Student: How can a helical minibinder cover a sheet where greasy side chains lie among charged ones, which are costly to remove from water? The target is large ribosomal subunit protein bL17 from Thioalkalivibrio sulfidiphilus.

Target sequence: MRHRNSGRQLSRNSAHRKATLQNMTASLFRHEVIKTTLPKAKELRRVAEPLITLAKVDNVHKRRVAFARLRDKEMVGKLFQELGPRYQTRPGGYMRILKCGNRPGDNAPMAFVELVDRPELTEEAPAVESAKEE

Starting binder: GEEDKEEIRETIRVVKHAQAFDAPDDEELRRLMRRLIRALRRYLRGEEDADDVIKEWRKLIRRLKKKGDEEIYNYHKDALKKFKRMQ

Here is the predicted structure of the unmutated complex.
């Protein structure tokens, strides 16, 4: 009988994958460039771009929705204070995926993921926590 | 054409990120990456010959081969091949 063990493994694997994706999204917002596998880069884009769109309007309800997805209060602050405004006039496509070779061991395709149109005056926006309800 | 120029711009972006991610502790490698970026940017402006870009790229590839970083080495070998075909 495999039903209990298979169910627990699937639930644990799904929770682990969700947590990994949350951490990568927070890392992308913090550093604005990360390196990962190409499949993970594509998944990250599907999660991160709607969050930037959400952050174009800053209110308590939207901050709570963003926190439920990110689980990182500091990066919710940056998302609404810096990233949302930065991309206000851009209809989408806030991120670029740059293929950068294959990992030698398993030949996994690797990529950089970066936010587009970063300000020339600042390499990375500072993390700002002043508007958070912490 | 314009597609070739965009491929070169993409390569510049990759090499810029590689300085931080792939060469954090190797000052000589970072220097070679900066020289390649400069050469590619000048090439896009019409201020650099393809032969000079290739020379800088070969220096970087030699360093990468000695370091044993196969992922980045293979990327640059392939990228250089594409650049040569544009000529």
């Amino acid at each position: 009988m495999r039903h209990r063990n298979s169910g627990r493994q699937l639930s644990r694997n799904s929770a682990h994958r969700k947590a990994t994706l949350q951490n990568m999204t927070a890392s992308l917002f913090r550093h604005e460039v990360i390196k990962t596998t190409l499949p993970k880069a594509k998944e990250l884009r599907r999660v991160a771009e709607p969050l930037i769109t959400l952050a174009k309007v800053d209110n308590v309800h939207k901050r709570r929705v963003a926190f439920a997805r990110l689980r990182d209060k500091e990066m919710v602050g940056k998302l609404f204070q810096e990233l949302g405004p930065r991309y206000q006039t851009r209809p989408g496509g806030y991120m670029r995926i740059l293929k950068c070779g294959n990992r030698p061991g398993d030949n996994a395709p690797m990529a950089f993921v970066e936010l587009v149109d970063r300000p020339e005056l600042t390499e990375e926006a500072p993390a700002v926590e002043s508007a958070k309800e912490e | 054409g314009e597609e070739d120029k965009e491929e070169i711009r993409e390569t510049i972006r990759v090499v810029k990120h590689a300085q931080a991610f792939d060469a954090p502790d190797d000052e000589e490698l970072r220097r070679l990456m900066r020289r390649l970026i400069r050469a590619l940017r000048r090439y896009l402006r019409g201020e650099e010959d393809a032969d000079d870009v290739i020379k800088e790229w070969r220096k970087l590839i030699r360093r990468l081969k000695k370091k044993g970083d196969e992922e980045i080495y293979n990327y640059h070998k392939d990228a250089l091949k594409k650049f040569k075909r544009m000529q």

Tutor: Every structure here, and every gain, loss or unchanged outcome, is a computational estimate rather than a measurement. The binder's first helix lays Val14, His17 and Phe21 around target Phe112, in a patch that includes Val33, Leu98 and Cys100. Binder Asp22 and, from the fourth helix, Glu71 form salt bridges with target Lys35. Each mutant is made from and compared with the incumbent, the best design so far.

Student: What does V14Q do in the first helix?

Tutor: The mutant is far less likely to bind, by the model. Binder Val14 rests against target Cys100 and Phe112, whereas with glutamine no reliable placement emerges. A longer, polar side chain probably suits this nonpolar spot poorly.

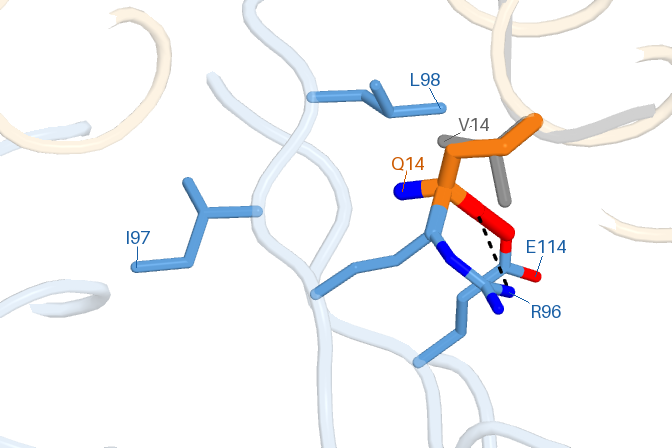
V14Q near target Arg96, Ile97, Leu98 and Glu114, with the old side chain gray, the new one orange and target residues blue. These views use one predicted model apiece and draw its polar contacts as dashes; the text follows the consensus of the predictions, so the two can differ.

Student: And R58K, in the third helix?

Tutor: It is predicted to be neutral, so the incumbent stays. The swap preserves the positive charge, and neither side chain makes lasting contact with the target.

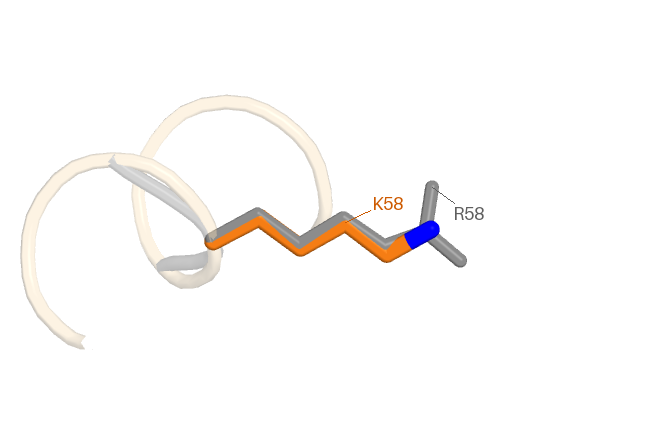
R58K, with no target residue close enough to draw.

Student: What about H17L, in the first helix?

Tutor: The predicted effect is probably negative. Leucine keeps histidine's packing against target Val33 and Phe112 but cannot hydrogen-bond to Glu114. That loss may matter in this particular background, and histidine stays.

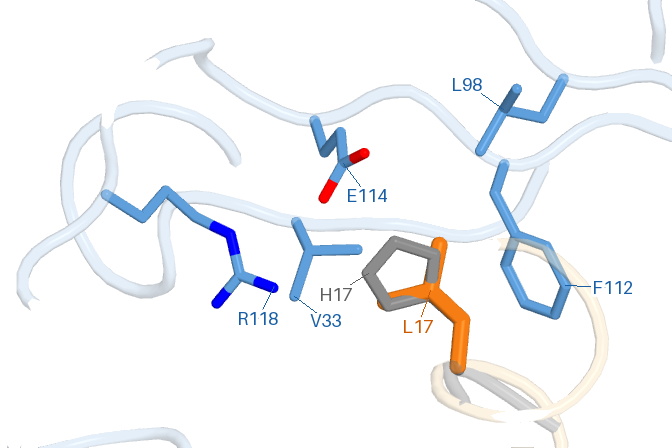
H17L beside target Val33, Phe112 and Glu114.

Student: How does E71Y fare in the fourth helix?

Tutor: The modelled interface improves, making this the incumbent. Like glutamate, tyrosine lies along target Gly101 to Pro104 and Met110. It trades the salt bridge with target Lys35 for a hydrogen bond and adds packing against Lys35 and Cys100. Either the ring's broader surface or the removal of a partly buried charge could be responsible.

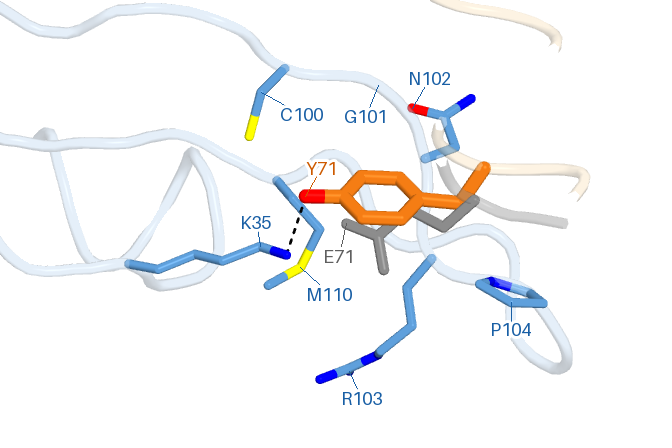
E71Y beside target Lys35, Cys100 to Pro104, and Met110.

Student: What happens with H17Y?

Tutor: This swap is predicted to be deleterious and is dropped. Tyrosine retains histidine's partners, adds packing against target Leu98 and Glu114, and hydrogen-bonds to Arg118, while binder Arg13 loses its packing against target Arg96. These mostly richer contacts do not explain the decline.

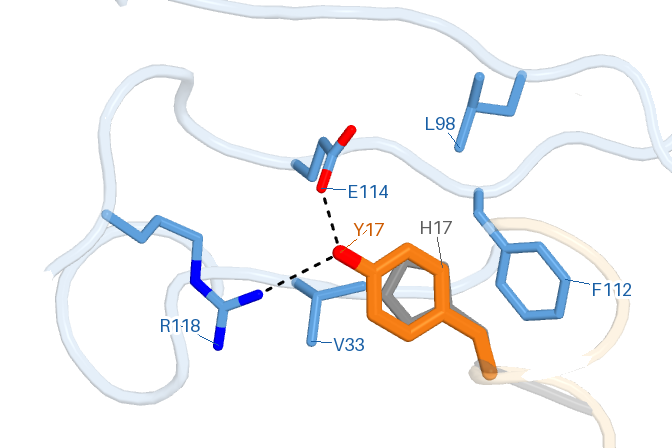
H17Y among target Val33, Leu98, Phe112, Glu114 and Arg118.

Student: And I8V, also in the first helix?

Tutor: The mutant is about as likely to bind, by the model, and isoleucine stays. Neither residue steadily engages the target. Elsewhere, binder Tyr71 exchanges packing against target Asn102 for a hydrogen bond between their backbones.

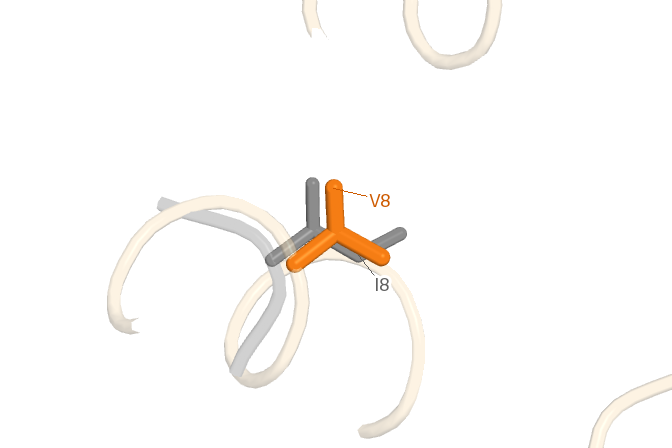
I8V, with no target residue within drawing range.

Student: What does D22N do?

Tutor: The modelled interface deteriorates. Binder Asp22 pairs with target Lys35, but uncharged asparagine only grazes Lys35 and Phe112. Binder Tyr71 also loses its hold on that lysine. Since aspartate and asparagine are similar in shape, the charge is probably what matters, and it is retained.

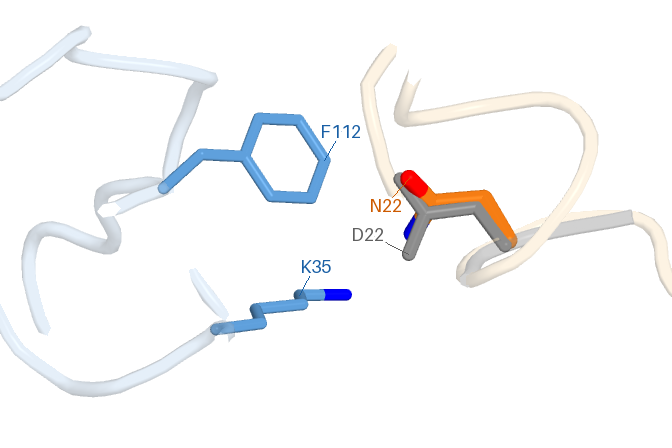
D22N beside target Lys35 and Phe112.

Student: How about A18F, a helical turn away?

Tutor: It is predicted to be beneficial and joins Tyr71 in the incumbent. Alanine scarcely reaches target Phe112, while phenylalanine settles against both Phe112 and Cys100, plausibly filling a vacant nonpolar space. Binder Tyr71 also gains a hydrogen bond to the backbone of target Cys100.

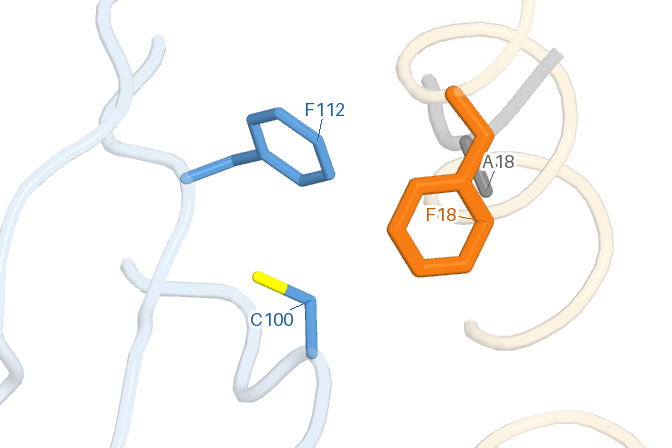
A18F beside target Cys100 and Phe112.

Student: What about R30Y, in the second helix?

Tutor: The predicted effect is strongly negative. Arginine has no steady target partner, and tyrosine merely brushes target Glu124, so local contacts explain little. Farther away, binder Val14 loses target Cys100, and binder Tyr71 loses target Lys35, which suggests an indirect effect.

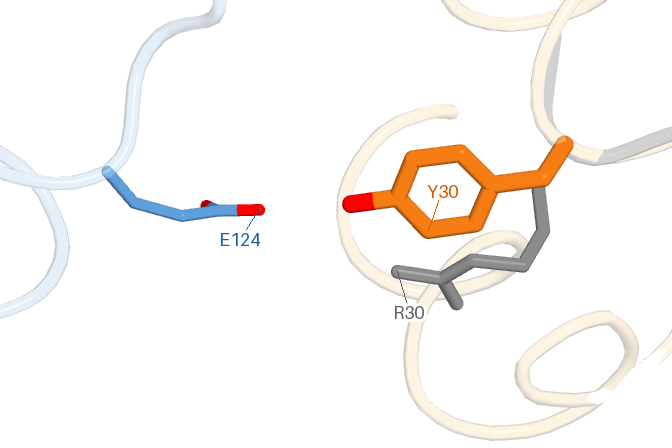
R30Y near target Glu124.

Student: And F18W?

Tutor: The modelled interface deteriorates sharply. Binder Phe18 fits against target Cys100 and Phe112, but tryptophan leaves the binder without a convincing position. The space seems to accommodate a single ring and not a fused pair.

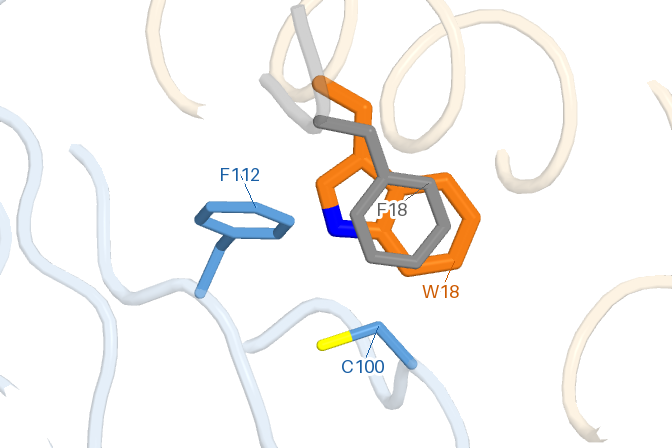
F18W beside target Cys100 and Phe112.

Student: What does F21W do, farther along that helix?

Tutor: By the model, this mutant is much less likely to bind. Binder Phe21 lies against target Val33, Ile34, Lys35 and Phe112, whereas tryptophan meets His31 and Val33. The binder shifts, its Glu10 and Val14 losing target Leu98 and its Phe18 losing target Cys100. The extra bulk probably displaces the helix.

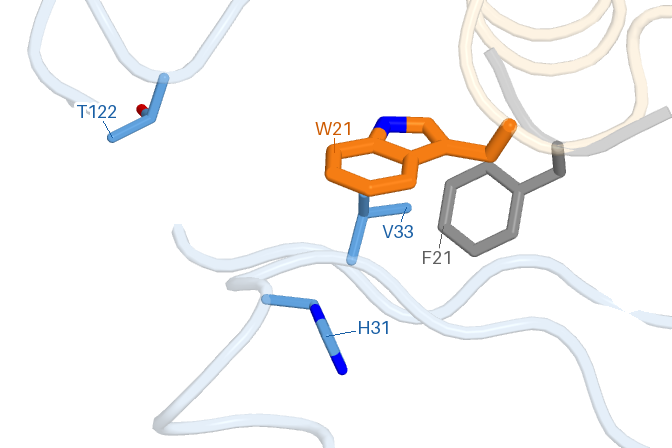
F21W near target His31, Val33 and Thr122.

Student: How does H17Y fare with binder Phe18 present?

Tutor: The predicted effect is slightly negative, so histidine remains. Tyrosine again adds target Leu98 and Arg118 to histidine's partners. However, binder Val14 loses target Leu98, and binder Tyr71 loses its hydrogen bond to target Lys35, which may offset the local gains.

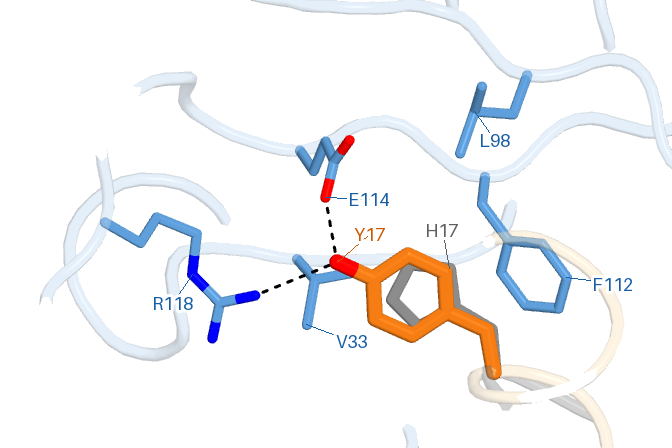
H17Y with target Val33, Leu98, Phe112, Glu114 and Arg118.

Student: What about H17V, A20F, E70V and Y71V together?

Tutor: The combination is predicted to be highly deleterious. In the incumbent, His17 hydrogen-bonds to target Glu114, Ala20 skims target Ala125, Glu70 meets target Pro104, and Tyr71 contacts target Lys35 and the stretch around Gly101. The mutant has no dependable bound arrangement, and no single swap can be blamed.

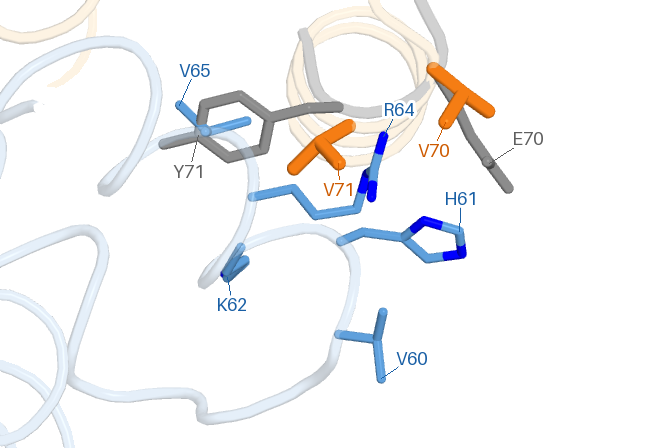
Y71V and E70V, with target Val60, His61, Lys62, Arg64 and Val65.

Student: And K16Y, H17Y, Q19I and A20G together?

Tutor: The modelled interface improves slightly, and all four enter the incumbent. Binder position 16 gives up a salt bridge with target Glu123 for light contact with Pro126 and Ala127. Binder Ile19 brushes target Val128 where glutamine had no steady partner, and Gly20 loses alanine's faint touch on target Ala125. Binder Tyr17 again reaches target Leu98 and Arg118, while binder Arg13 pairs with target Glu114. H17Y alone is slightly unfavorable, so the credit belongs to the combination.

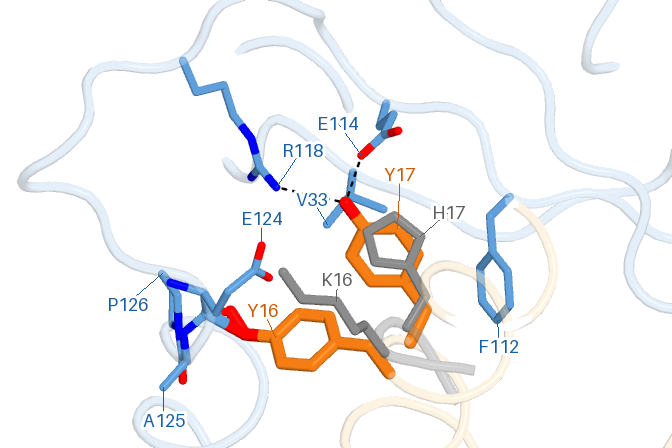
H17Y and K16Y, with target Val33, Phe112, Glu114, Arg118 and Glu124 to Pro126.

Student: What does Y17F do from there?

Tutor: The predicted effect is neutral, and tyrosine stays. Removing the hydroxyl removes the hydrogen bonds to target Glu114 and Arg118, but the ring keeps its packing and adds target Pro126. Those bonds appear dispensable here, perhaps because they only replace bonds to water.

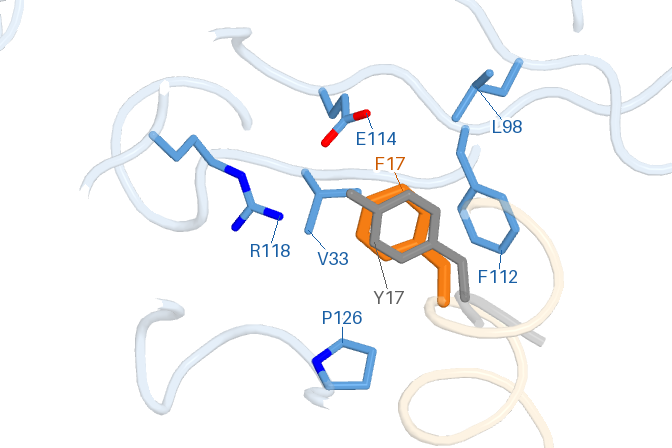
Y17F among target Val33, Leu98, Phe112, Glu114, Arg118 and Pro126.

Student: How about V14G?

Tutor: Binding becomes far less likely, by the model. Valine nestles among target Leu98, Cys100 and Phe112, while glycine hardly reaches Leu98 and Phe112. Glycine probably leaves a cavity and may loosen the helix. Together with the glutamine result, this points to a need for a compact hydrophobic side chain.

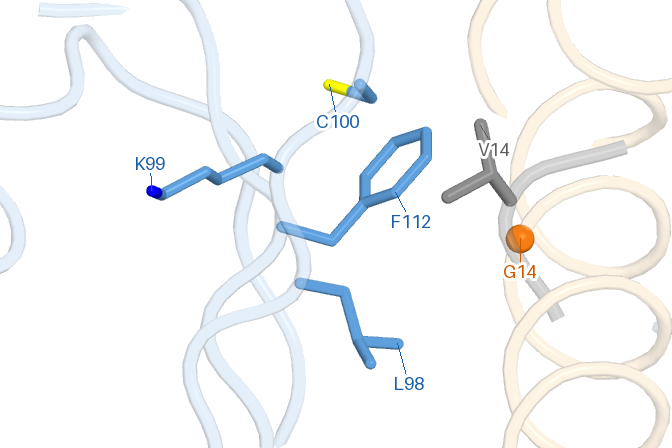
V14G beside target Leu98, Lys99, Cys100 and Phe112.

Student: And Y71S?

Tutor: The modelled interface is about as good as before, and the incumbent stands. Serine touches only target Pro104, giving up tyrosine's other packing and its hydrogen bonds to Lys35 and the Cys100 backbone. The earlier gain may therefore owe more to removing glutamate than to adding a ring, although the rest of the binder has changed since.

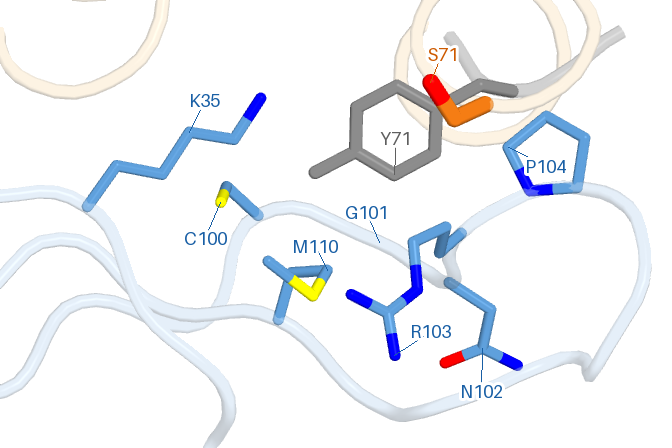
Y71S near target Lys35, Cys100 to Pro104, and Met110.

Student: What happens with Y17L?

Tutor: This swap is predicted to be neutral and is not kept. Leucine holds target Val33 and Phe112 but loses Leu98, Glu114 and Arg118. Binder Ile19 and Gly20 gain contacts with target Pro126, which might explain why leucine is tolerated here yet probably unfavorable in the starting design.

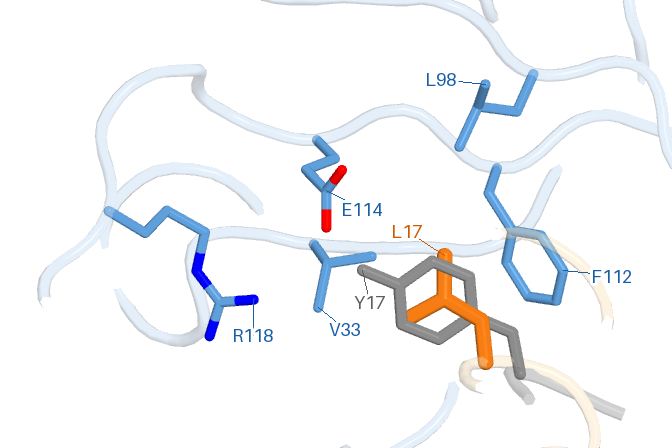
Y17L among target Val33, Leu98, Phe112, Glu114 and Arg118.

Student: What does R30M do?

Tutor: It is predicted to be strongly deleterious. Neither side chain steadily touches the target, so direct contacts offer no explanation. As with R30Y, binder Tyr71 loses packing against target Lys35. The arginine may support the binder's own fold or charge balance.

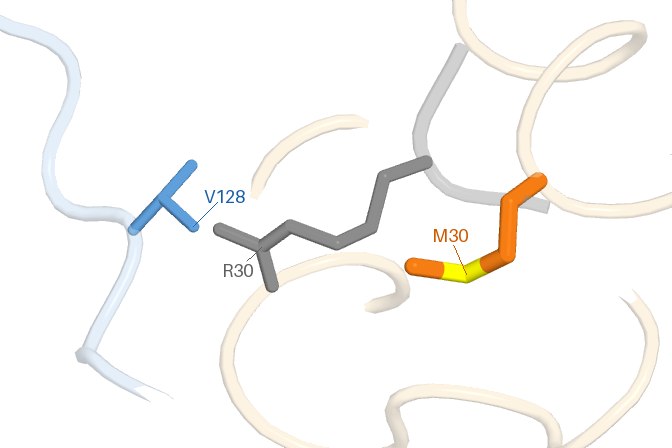
R30M near target Val128.

Student: Which design is best overall?

Tutor: The incumbent carrying K16Y, H17Y, A18F, Q19I, A20G and E71Y. By the model it is far more likely to bind than the start, and its interface is confidently predicted.

Final binder: GEEDKEEIRETIRVVYYFIGFDAPDDEELRRLMRRLIRALRRYLRGEEDADDVIKEWRKLIRRLKKKGDEYIYNYHKDALKKFKRMQ

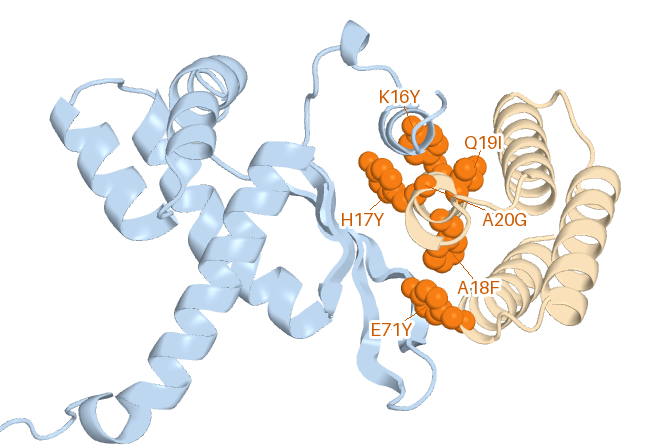
The whole final complex, with the target pale blue, the binder pale orange and side chains that differ from the start as orange spheres.

Student: So what does this target want from a binder?

Tutor: The predictions favor a closely fitted hydrophobic helix face over target Val33, Leu98, Cys100 and Phe112. On the binder, that means compact valine at 14 and phenylalanine at 18 and 21, with a negative charge at 22 to meet target Lys35. Binder position 17 depends on its neighbors, accepting tyrosine, phenylalanine or leucine in the final setting. At binder position 71, tyrosine is favored over glutamate, though serine does about as well as tyrosine in the final design.

They argue against glutamine or glycine at binder position 14, tryptophan at 18 or 21, and neutralizing Asp22. They also favor keeping binder Arg30 over tyrosine or methionine, even though it has no steady contact with the target.